A phenylalanine on a surface helix stood in the middle of the site on this target, a eukaryotic thioredoxin-dependent peroxiredoxin. All structures and binding outcomes here were predicted by computer, not measured.

Target sequence: MNKSNFFIFLSILLIQIQTSTIAKYEYIPRVTLPRQKAPYFSAMAVTPEGKFEVRSLDQYEGQYLIIVFYPFDFTYVCPTELVAFSDAVDQFMAIGAKIIAISTDSHFTHLAWTKTPRNQGGVGKLNIPLLADISKRISKAYGVLVEDEMDELYGAALRGLFIIDGKRTIRTVQINDAPVGRSVEETLRLIKAFQHTDKFGDVCPAGWQPGDSTIVPDQNQKVEYFQKVEENKNKSAKGDL

Starting binder: MKEERLFNKYDLVIEPLDPKYFKIKKKKKGGSLKIDKEEGKEVFRAFIEHLEDSDDPEDQEIVRVLREFLEEN

Co-folded model of the target and the binder:
Amino acid sequence: MNKSNFFIFLSILLIQIQTSTIAKYEYIPRVTLPRQKAPYFSAMAVTPEGKFEVRSLDQYEGQYLIIVFYPFDFTYVCPTELVAFSDAVDQFMAIGAKIIAISTDSHFTHLAWTKTPRNQGGVGKLNIPLLADISKRISKAYGVLVEDEMDELYGAALRGLFIIDGKRTIRTVQINDAPVGRSVEETLRLIKAFQHTDKFGDVCPAGWQPGDSTIVPDQNQKVEYFQKVEENKNKSAKGDL
Amino acid sequence: MKEERLFNKYDLVIEPLDPKYFKIKKKKKGGSLKIDKEEGKEVFRAFIEHLEDSDDPEDQEIVRVLREFLEEN
């Protein structure tokens, strides 16, 4: 084998190894995770005023955005969540946050649903826009689309909730199976906790509420936090009664 | 209108008139909605206005059918 044939053979072998390695790995679409940038979206929406307007991710830059994915219009379980988030819009706005809801339904069904009173099977007037993910590309990009044709929810979005900060960074992902709704209060708590840690650099411990103690991420100051917690327990136990 | 009409682009079925209500269904999956006739007309007018300048032949057919609903009711 001369030198030219050897180099050609080696190049072919290296290409074969690369191709074989790539072919061994199954393509798995990325799941949208915290610390990643939120996937772009642009969709027709029904506004609170009952108008058709486009809504896109870039319109929410500089604000917290909550995306509430839900399975279907015309159901009676989905309205309880949408109504709860809609009724809380002023609380979210007070902390610099906006809410949108998305399903794979059309803006025609969105409008009809909002025009029908809750006691007649509608959702009634909402204070949040409903986005129409007709192509299902948004629900797929966010990893909440049901793609198994044998699933009763095929072609719908799972109950995904995404908290996206003002820099388009995902801070929280919650995905519930269809039977269980999401909590407005927990959503508010998480935003406040992230805003606190972003401002002060502290760590919010488990179950943190605004006004609770935090942990400074330094070895010596961590001990001080836990020492104070233990001292308060001892004072409560002695000072009872 | 005596028979249901199907709008594939929007996965939408509009069923024959009830005296007081329209029935709006989704073709593939998802429930149905009984909408009061006057509210249904508002939805139809809004969708006509939304689609009437579209170049898509399917949207123009939808506009034509929705205008027939309004004329008959």
């Amino acid at each position: 084998m001369n030198k030219s044939n050897f180099f050609i053979f080696l190049s072919i072998l290296l290409i074969q190894i690369q191709t074989s390695t790539i072919a061994k790995y199954e393509y798995i679409p990325r799941v949208t995770l915290p610390r990643q940038k939120a996937p772009y979206f642009s969709a027709m929406a029904v506004t609170p005023e009952g108008k058709f307007e486009v809504r896109s991710l870039d319109q929410y830059e500089g604000q917290y955005l909550i995306i509430v994915f839900y399975p279907f219009d015309f159901t009676y379980v989905c309205p309880t969540e949408l109504v709860a988030f809609s009724d809380a819009v002023d609380q979210f706005m007070a902390i610099g946050a906006k809410i949108i809801a998305i399903s794979t339904d059309s803006h025609f069904t969105h409008l009809a649903w909002t025009k029908t009173p809750r006691n007649q099977g509608g959702v009634g007037k909402l204070n949040i826009p409903l986005l129409a993910d007709i192509s299902k590309r948004i629900s797929k990009a966010y990893g909440v689309l049901v793609e198994d044709e044998m699933d009763e929810l095929y072609g719908a979005a799972l109950r995904g909730l995404f908290i996206i900060d003002g820099k388009r960074t995902i801070r929280t992902v919650q995905i519930n199976d269809a039977p269980v709704g999401r909590s407005v209060e927990e959503t508010l708590r998480l935003i406040k906790a992230f805003q606190h840690t972003d401002k002060f650099g502290d760590v919010c411990p488990a179950g943190w509420q605004p006004g609770d103690s935090t942990i400074v991420p330094d070895q010596n100051q961590k001990v001080e936090y836990f020492q104070k917690v233990e001292e308060n327990k001892n004072k409560s136990a002695k000072g009872d009664l | 209108m005596k028979e249901e009409r199907l709008f594939n682009k929007y996965d939408l079925v509009i069923e024959p008139l009830d005296p007081k209500y329209f029935k709006i269904k989704k073709k593939k999956k998802g429930g149905s909605l009984k909408i009061d006739k006057e509210e249904g007309k508002e939805v139809f007018r809004a969708f006509i206005e939304h689609l009437e300048d579209s170049d898509d032949p399917e949207d123009q057919e939808i506009v034509r059918v929705l205008r027939e609903f309004l004329e008959e009711n």

That phenylalanine, target Phe108, lay against binder Leu12, Ile14, Ile24, Val43, Phe44 and Phe47. Each candidate was made from the baseline, the best design up to that point.

According to the prediction, the candidate with Lys26Trp and Leu33Met, on neighboring strands, bound far worse than the baseline. Lys26 had formed a salt bridge with target Asp105, and Leu33 had rested on target Phe74, Ala112, Trp113 and Thr116. No reliable complex emerged. Tryptophan cannot supply the lost charge, but either mutation could have been responsible.

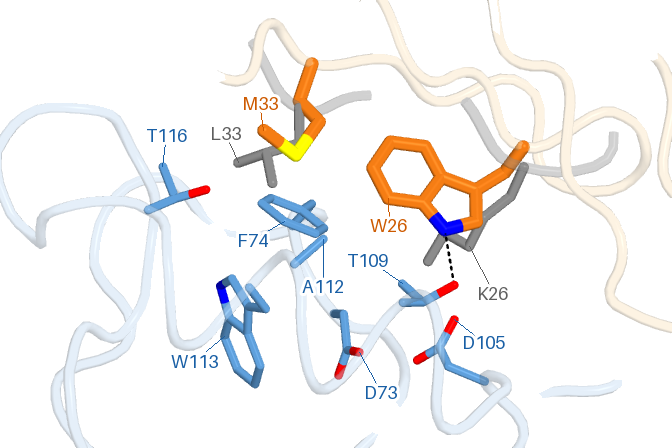
Leu33Met and Lys26Trp near target Phe74, Asp105 and Trp113, with old side chains in gray, new ones in orange and target residues in blue. These views use one predicted model apiece and draw its polar contacts as dashes; a bond that most other predictions lack is treated as absent in the text.

With Glu39Asn and His50Asn, both in the binder's first helix, predicted recognition of the target improved. Glu39 had only grazed target Lys115, whereas Asn39 met target Pro117 and hydrogen-bonded to Gln120. Position 50 gave up target Met44 and His107 and bonded instead to the backbone of Gly50 and Phe52. Short amides plausibly suited these polar partners, though the whole binder also shifted, bringing its Phe7 and Tyr10 onto target Phe108. Both mutations were carried forward.

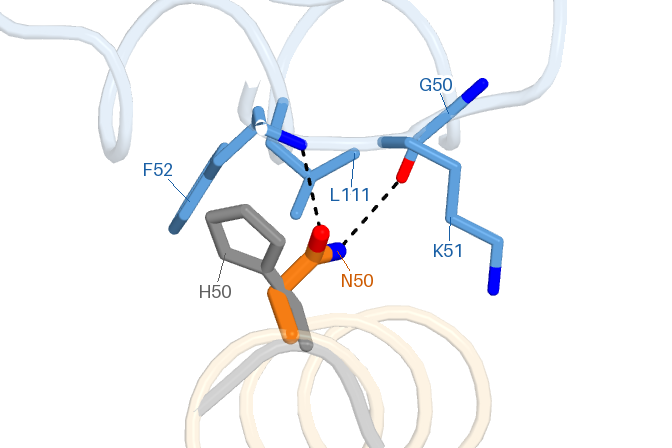
His50Asn beside target Gly50, Lys51 and Phe52, with the old binder laid onto the new pose.

Leu51Met, in the same helix, gave a weaker predicted binder. Leucine had touched both target Phe52 and Phe108, while methionine reached only Phe108. The branched side chain probably filled the space between the rings better.

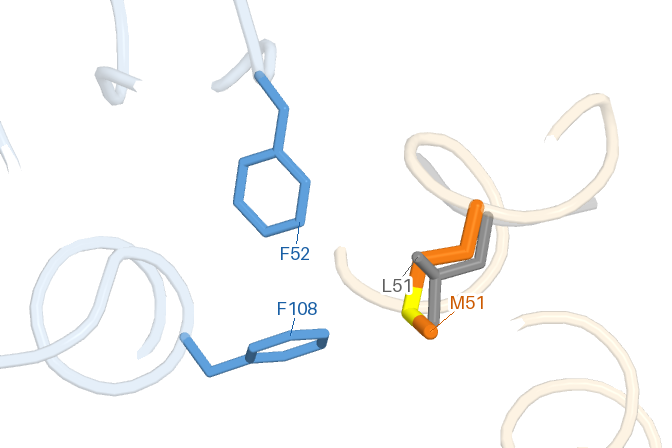
Leu51Met with target Phe52 and Phe108.

A candidate with the loop mutations Lys20Asp, Lys29His and Asp55Glu was predicted to bind better than the baseline. Position 29 traded a hydrogen bond to the backbone of target Glu152 for packing on target Phe72, a natural partner for a histidine ring. Positions 20 and 55 made no lasting contact before or after. The credit could not be divided, and all three entered the baseline.

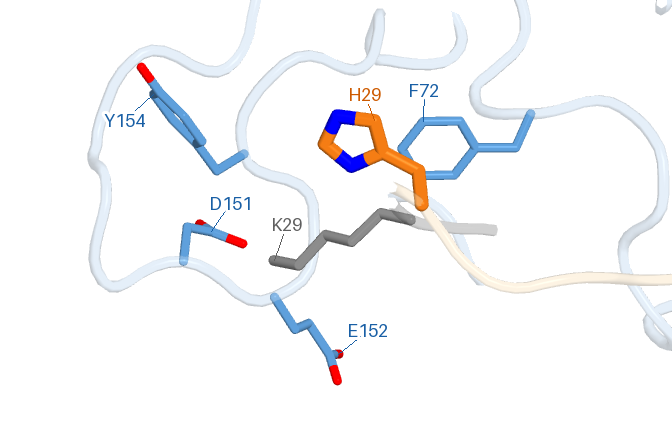
Lys29His near target Phe72, Glu152 and Tyr154.

In the candidate with the helix mutations Ala46Ser and Leu51Arg, computed recognition was far poorer, and no dependable pose was found. Ala46 had sat against target Leu111 and Lys115, and Leu51 against target Phe52 and Phe108. A hydroxyl and a charge probably both sat badly in this largely nonpolar contact.

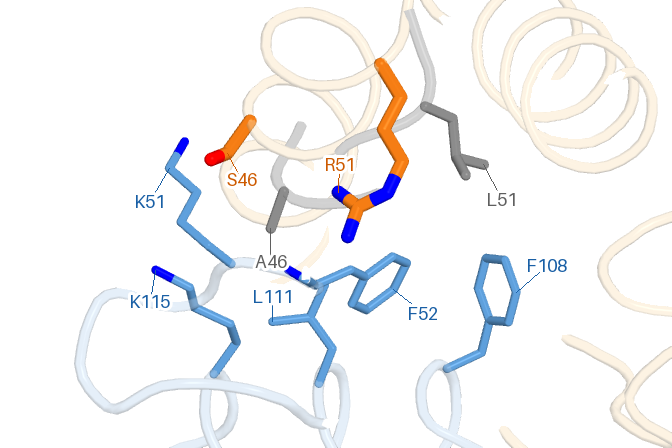
Ala46Ser and Leu51Arg laid onto the earlier pose, near target Phe52, Phe108, Leu111 and Lys115.

Leu33Phe and Asp36Asn, on the fourth strand, together made a weaker binder in the model. Phe33 kept target Phe74 and Thr116 but lost Trp113 and Gly121. Asp36 had hydrogen-bonded to target Gln120, which Asn36 scarcely reached. Binder Leu12 and Ile24 also came away from target Phe74.

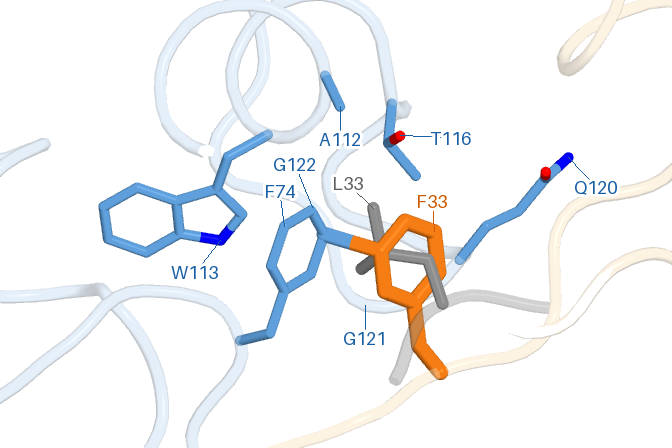
Leu33Phe among target Phe74, Trp113, Thr116 and Gly121.

Leu33Phe alone was predicted to bind far worse than the baseline. The ring touched only target Phe74, having lost leucine's hold on Trp113, Thr116 and Gly121, which suggested it was too bulky for the hollow. The contacts did not clearly explain why the double mutant had suffered less.

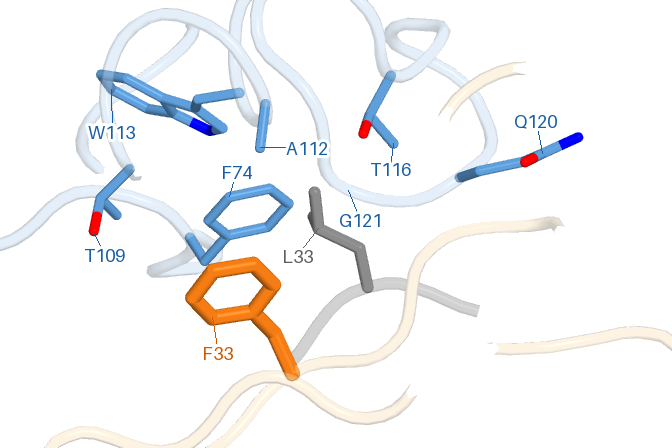
Leu33Phe on its own, near target Phe74, Trp113 and Thr116.

With Arg5Glu, in a loop near the binder's N-terminus, modelled recognition was far poorer, and the complex could not be placed with confidence. Arg5 had made no persistent target contact, so the contacts offered no explanation. The charge reversal may have disturbed the binder's own fold or its electrostatics.

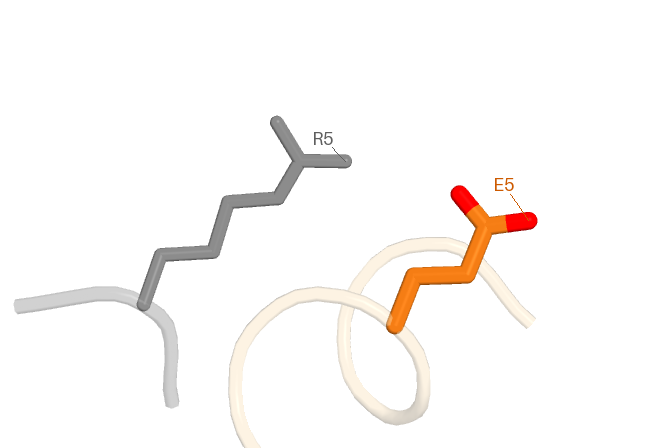
Arg5Glu laid onto the earlier pose, with no target residue near enough to draw.

The next candidate combined Ile24Met and Lys26Arg on the third strand with Glu49Asn in the helix, and was predicted to be about as strong as the baseline. Met24 added target Ala112 to its contact with Phe74. Arg26 kept the salt bridge to target Asp105 and reached Phe72, though it lost a bond to the Asp73 backbone. Asn49 forfeited a salt bridge with target Lys51. Gains and losses may have cancelled, and the baseline stayed.

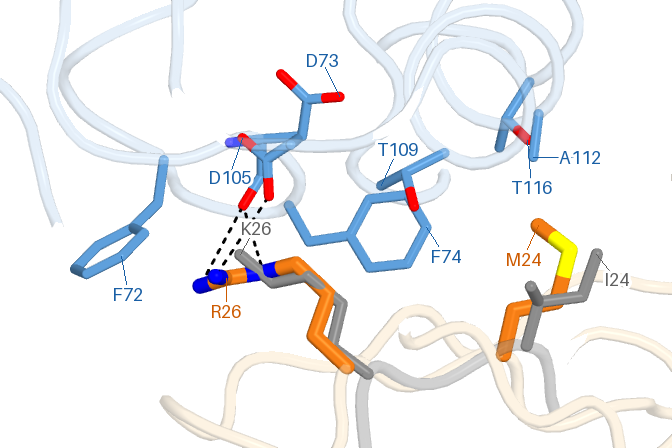
Lys26Arg and Ile24Met near target Phe72, Phe74, Asp105 and Ala112.

According to the prediction, Leu33Val with the helix mutation Phe47Leu bound far worse. The shorter valine kept target Phe74 and Gly121 but fell short of Trp113 and Thr116, while Leu47 still met target Phe108 and Leu111. An underfilled hollow at position 33 was one plausible cause, though it was not isolated.

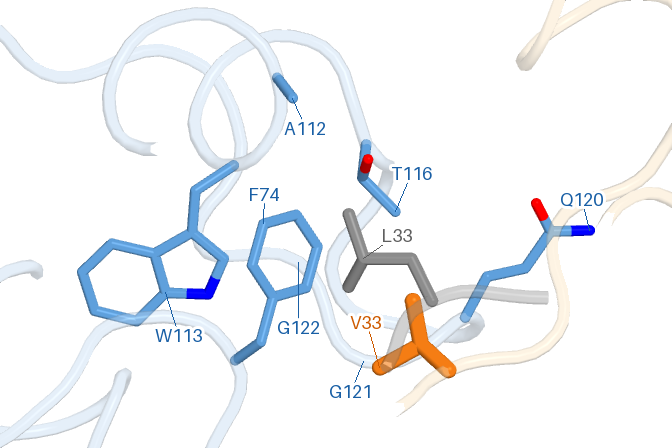
Leu33Val facing target Phe74, Trp113, Thr116 and Gly121.

When Phe47Leu was paired with Asp36Gly, predicted recognition was again far poorer. Gly36 retained only the backbone hydrogen bond to target Gln120, and glycine can also loosen a strand. Leu47 kept its partners and added target Phe52, yet it was common to both candidates and so could not be cleared.

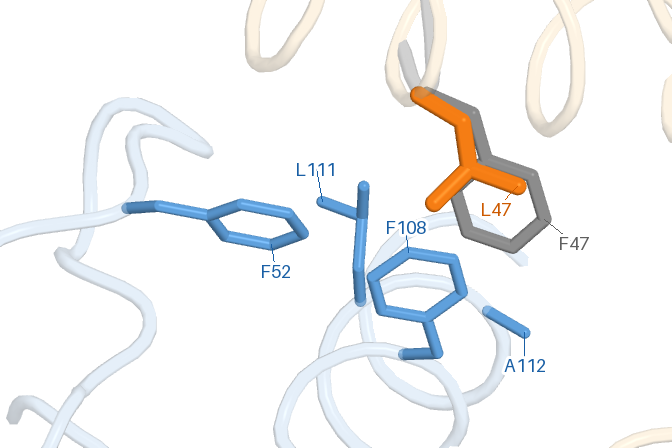
Phe47Leu against target Phe52, Phe108 and Leu111.

Phe47Ile gave a binder modelled as neither appreciably stronger nor weaker, and was not adopted. Isoleucine lay on target Phe108 and Leu111 as phenylalanine had, so an aromatic ring seemed dispensable here.

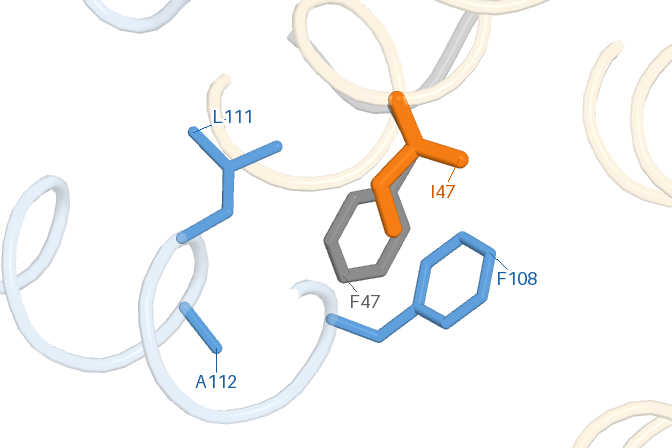
Phe47Ile beside target Phe108, Leu111 and Ala112.

Tyr10Asn, in the loop between the first two strands, was predicted to bind better than the baseline. Asparagine kept target Ser106 and Phe108 but released His107 and Ile134. Meanwhile binder Lys9 reached target Phe108, and binder Asp11 bonded to the backbone of target Ser106, despite nearing the like-charged Asp105. The smaller residue probably let the loop settle closer, outweighing some lost packing at binder Leu33 and Asp36. This became the baseline.

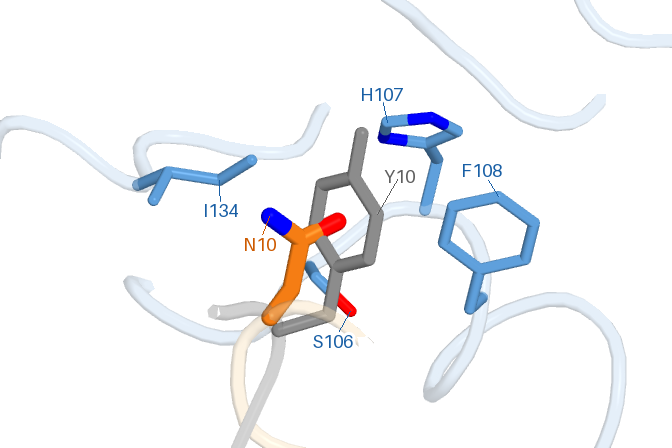
Tyr10Asn near target Ser106, His107, Phe108 and Ile134.

With Phe47Tyr, computed recognition was about equal to the baseline's. Tyrosine stayed on target Phe108 and Leu111 and gained a hydrogen bond to the Phe108 backbone, but lost target Ala112. The new bond may only have repaid the cost of burying a hydroxyl, and phenylalanine was kept.

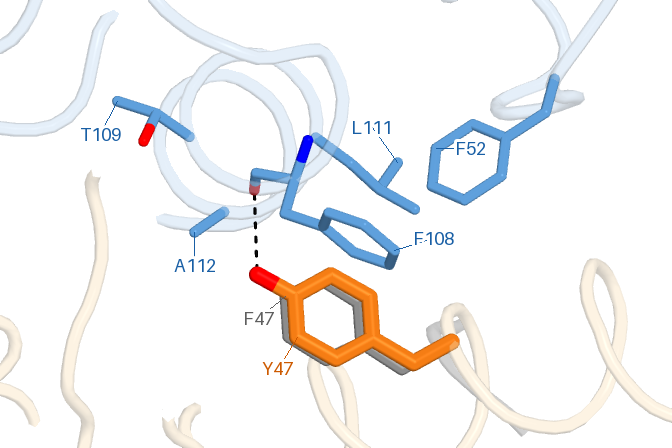
Phe47Tyr near target Phe108, Leu111 and Ala112.

Leu12His on the second strand and His29Trp in a loop together produced a far weaker predicted binder. Leu12 had lain on target Phe74, Phe108 and Thr109, and His29 had touched target Phe72 and bonded to the Tyr154 backbone. The pose shifted, and neither replacement held any contact. A polar ring among the phenylalanines or excess bulk in the loop could each have caused this.

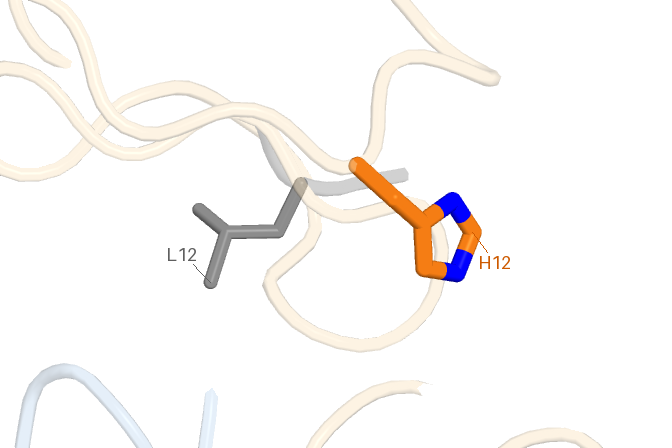
Leu12His with the old binder laid onto the new pose and no target residue close enough to show.

The candidate with Ile35Val on the fourth strand and Phe47Asn in the helix was predicted to bind far worse, and yielded no trustworthy pose. Ile35 had rested on target Thr116 and Gln120, and Phe47 on target Phe108, Leu111 and Ala112. A small polar amide likely suited that greasy patch poorly, though the shortened valine may have contributed.

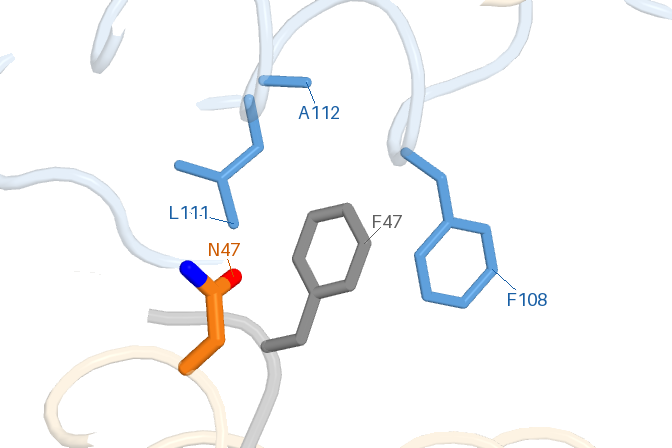
Phe47Asn laid onto the earlier pose beside target Phe108, Leu111 and Ala112.

The best design was therefore the Tyr10Asn candidate, which also carried Lys20Asp, Lys29His, Glu39Asn, His50Asn and Asp55Glu. It was predicted to bind far better than the start, with a confidently modelled interface.

Final binder: MKEERLFNKNDLVIEPLDPDYFKIKKKKHGGSLKIDKENGKEVFRAFIENLEDSEDPEDQEIVRVLREFLEEN

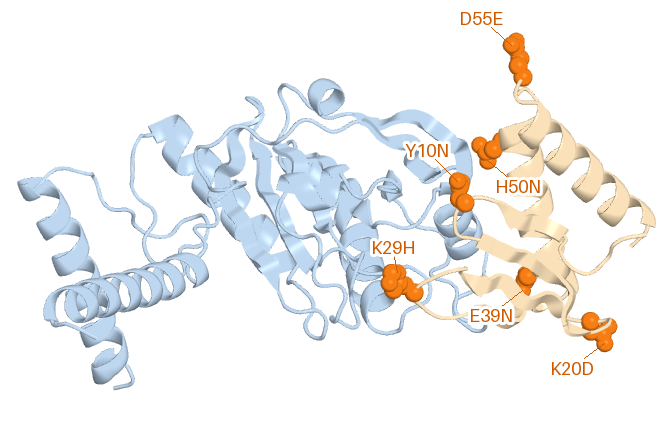
The final complex, with the target pale blue, the binder pale orange and side chains that differ from the start as orange spheres.

Overall, the predictions favored a nonpolar core over target Phe74, Phe108 and Leu111, supplied by binder Leu12, Ile24, Leu33, Ala46, Phe47 and Leu51. Leucine fared best at 33 and 51, whereas 47 accepted phenylalanine, isoleucine or tyrosine. Around this core they favored a positive charge at 26 for target Asp105, histidine at 29 by target Phe72, Asp36 and Asn39 for target Gln120, and compact asparagines at 10 and 50, by target Ser106 and the Gly50 to Phe52 backbone. They disfavored a ring at 33, methionine at 51 and charge reversal at 5. On the less certain evidence of combined mutations, they also argued against strongly polar side chains in the core, tryptophan at 26 or 29, leucine at 47, and trimming positions 33 or 36.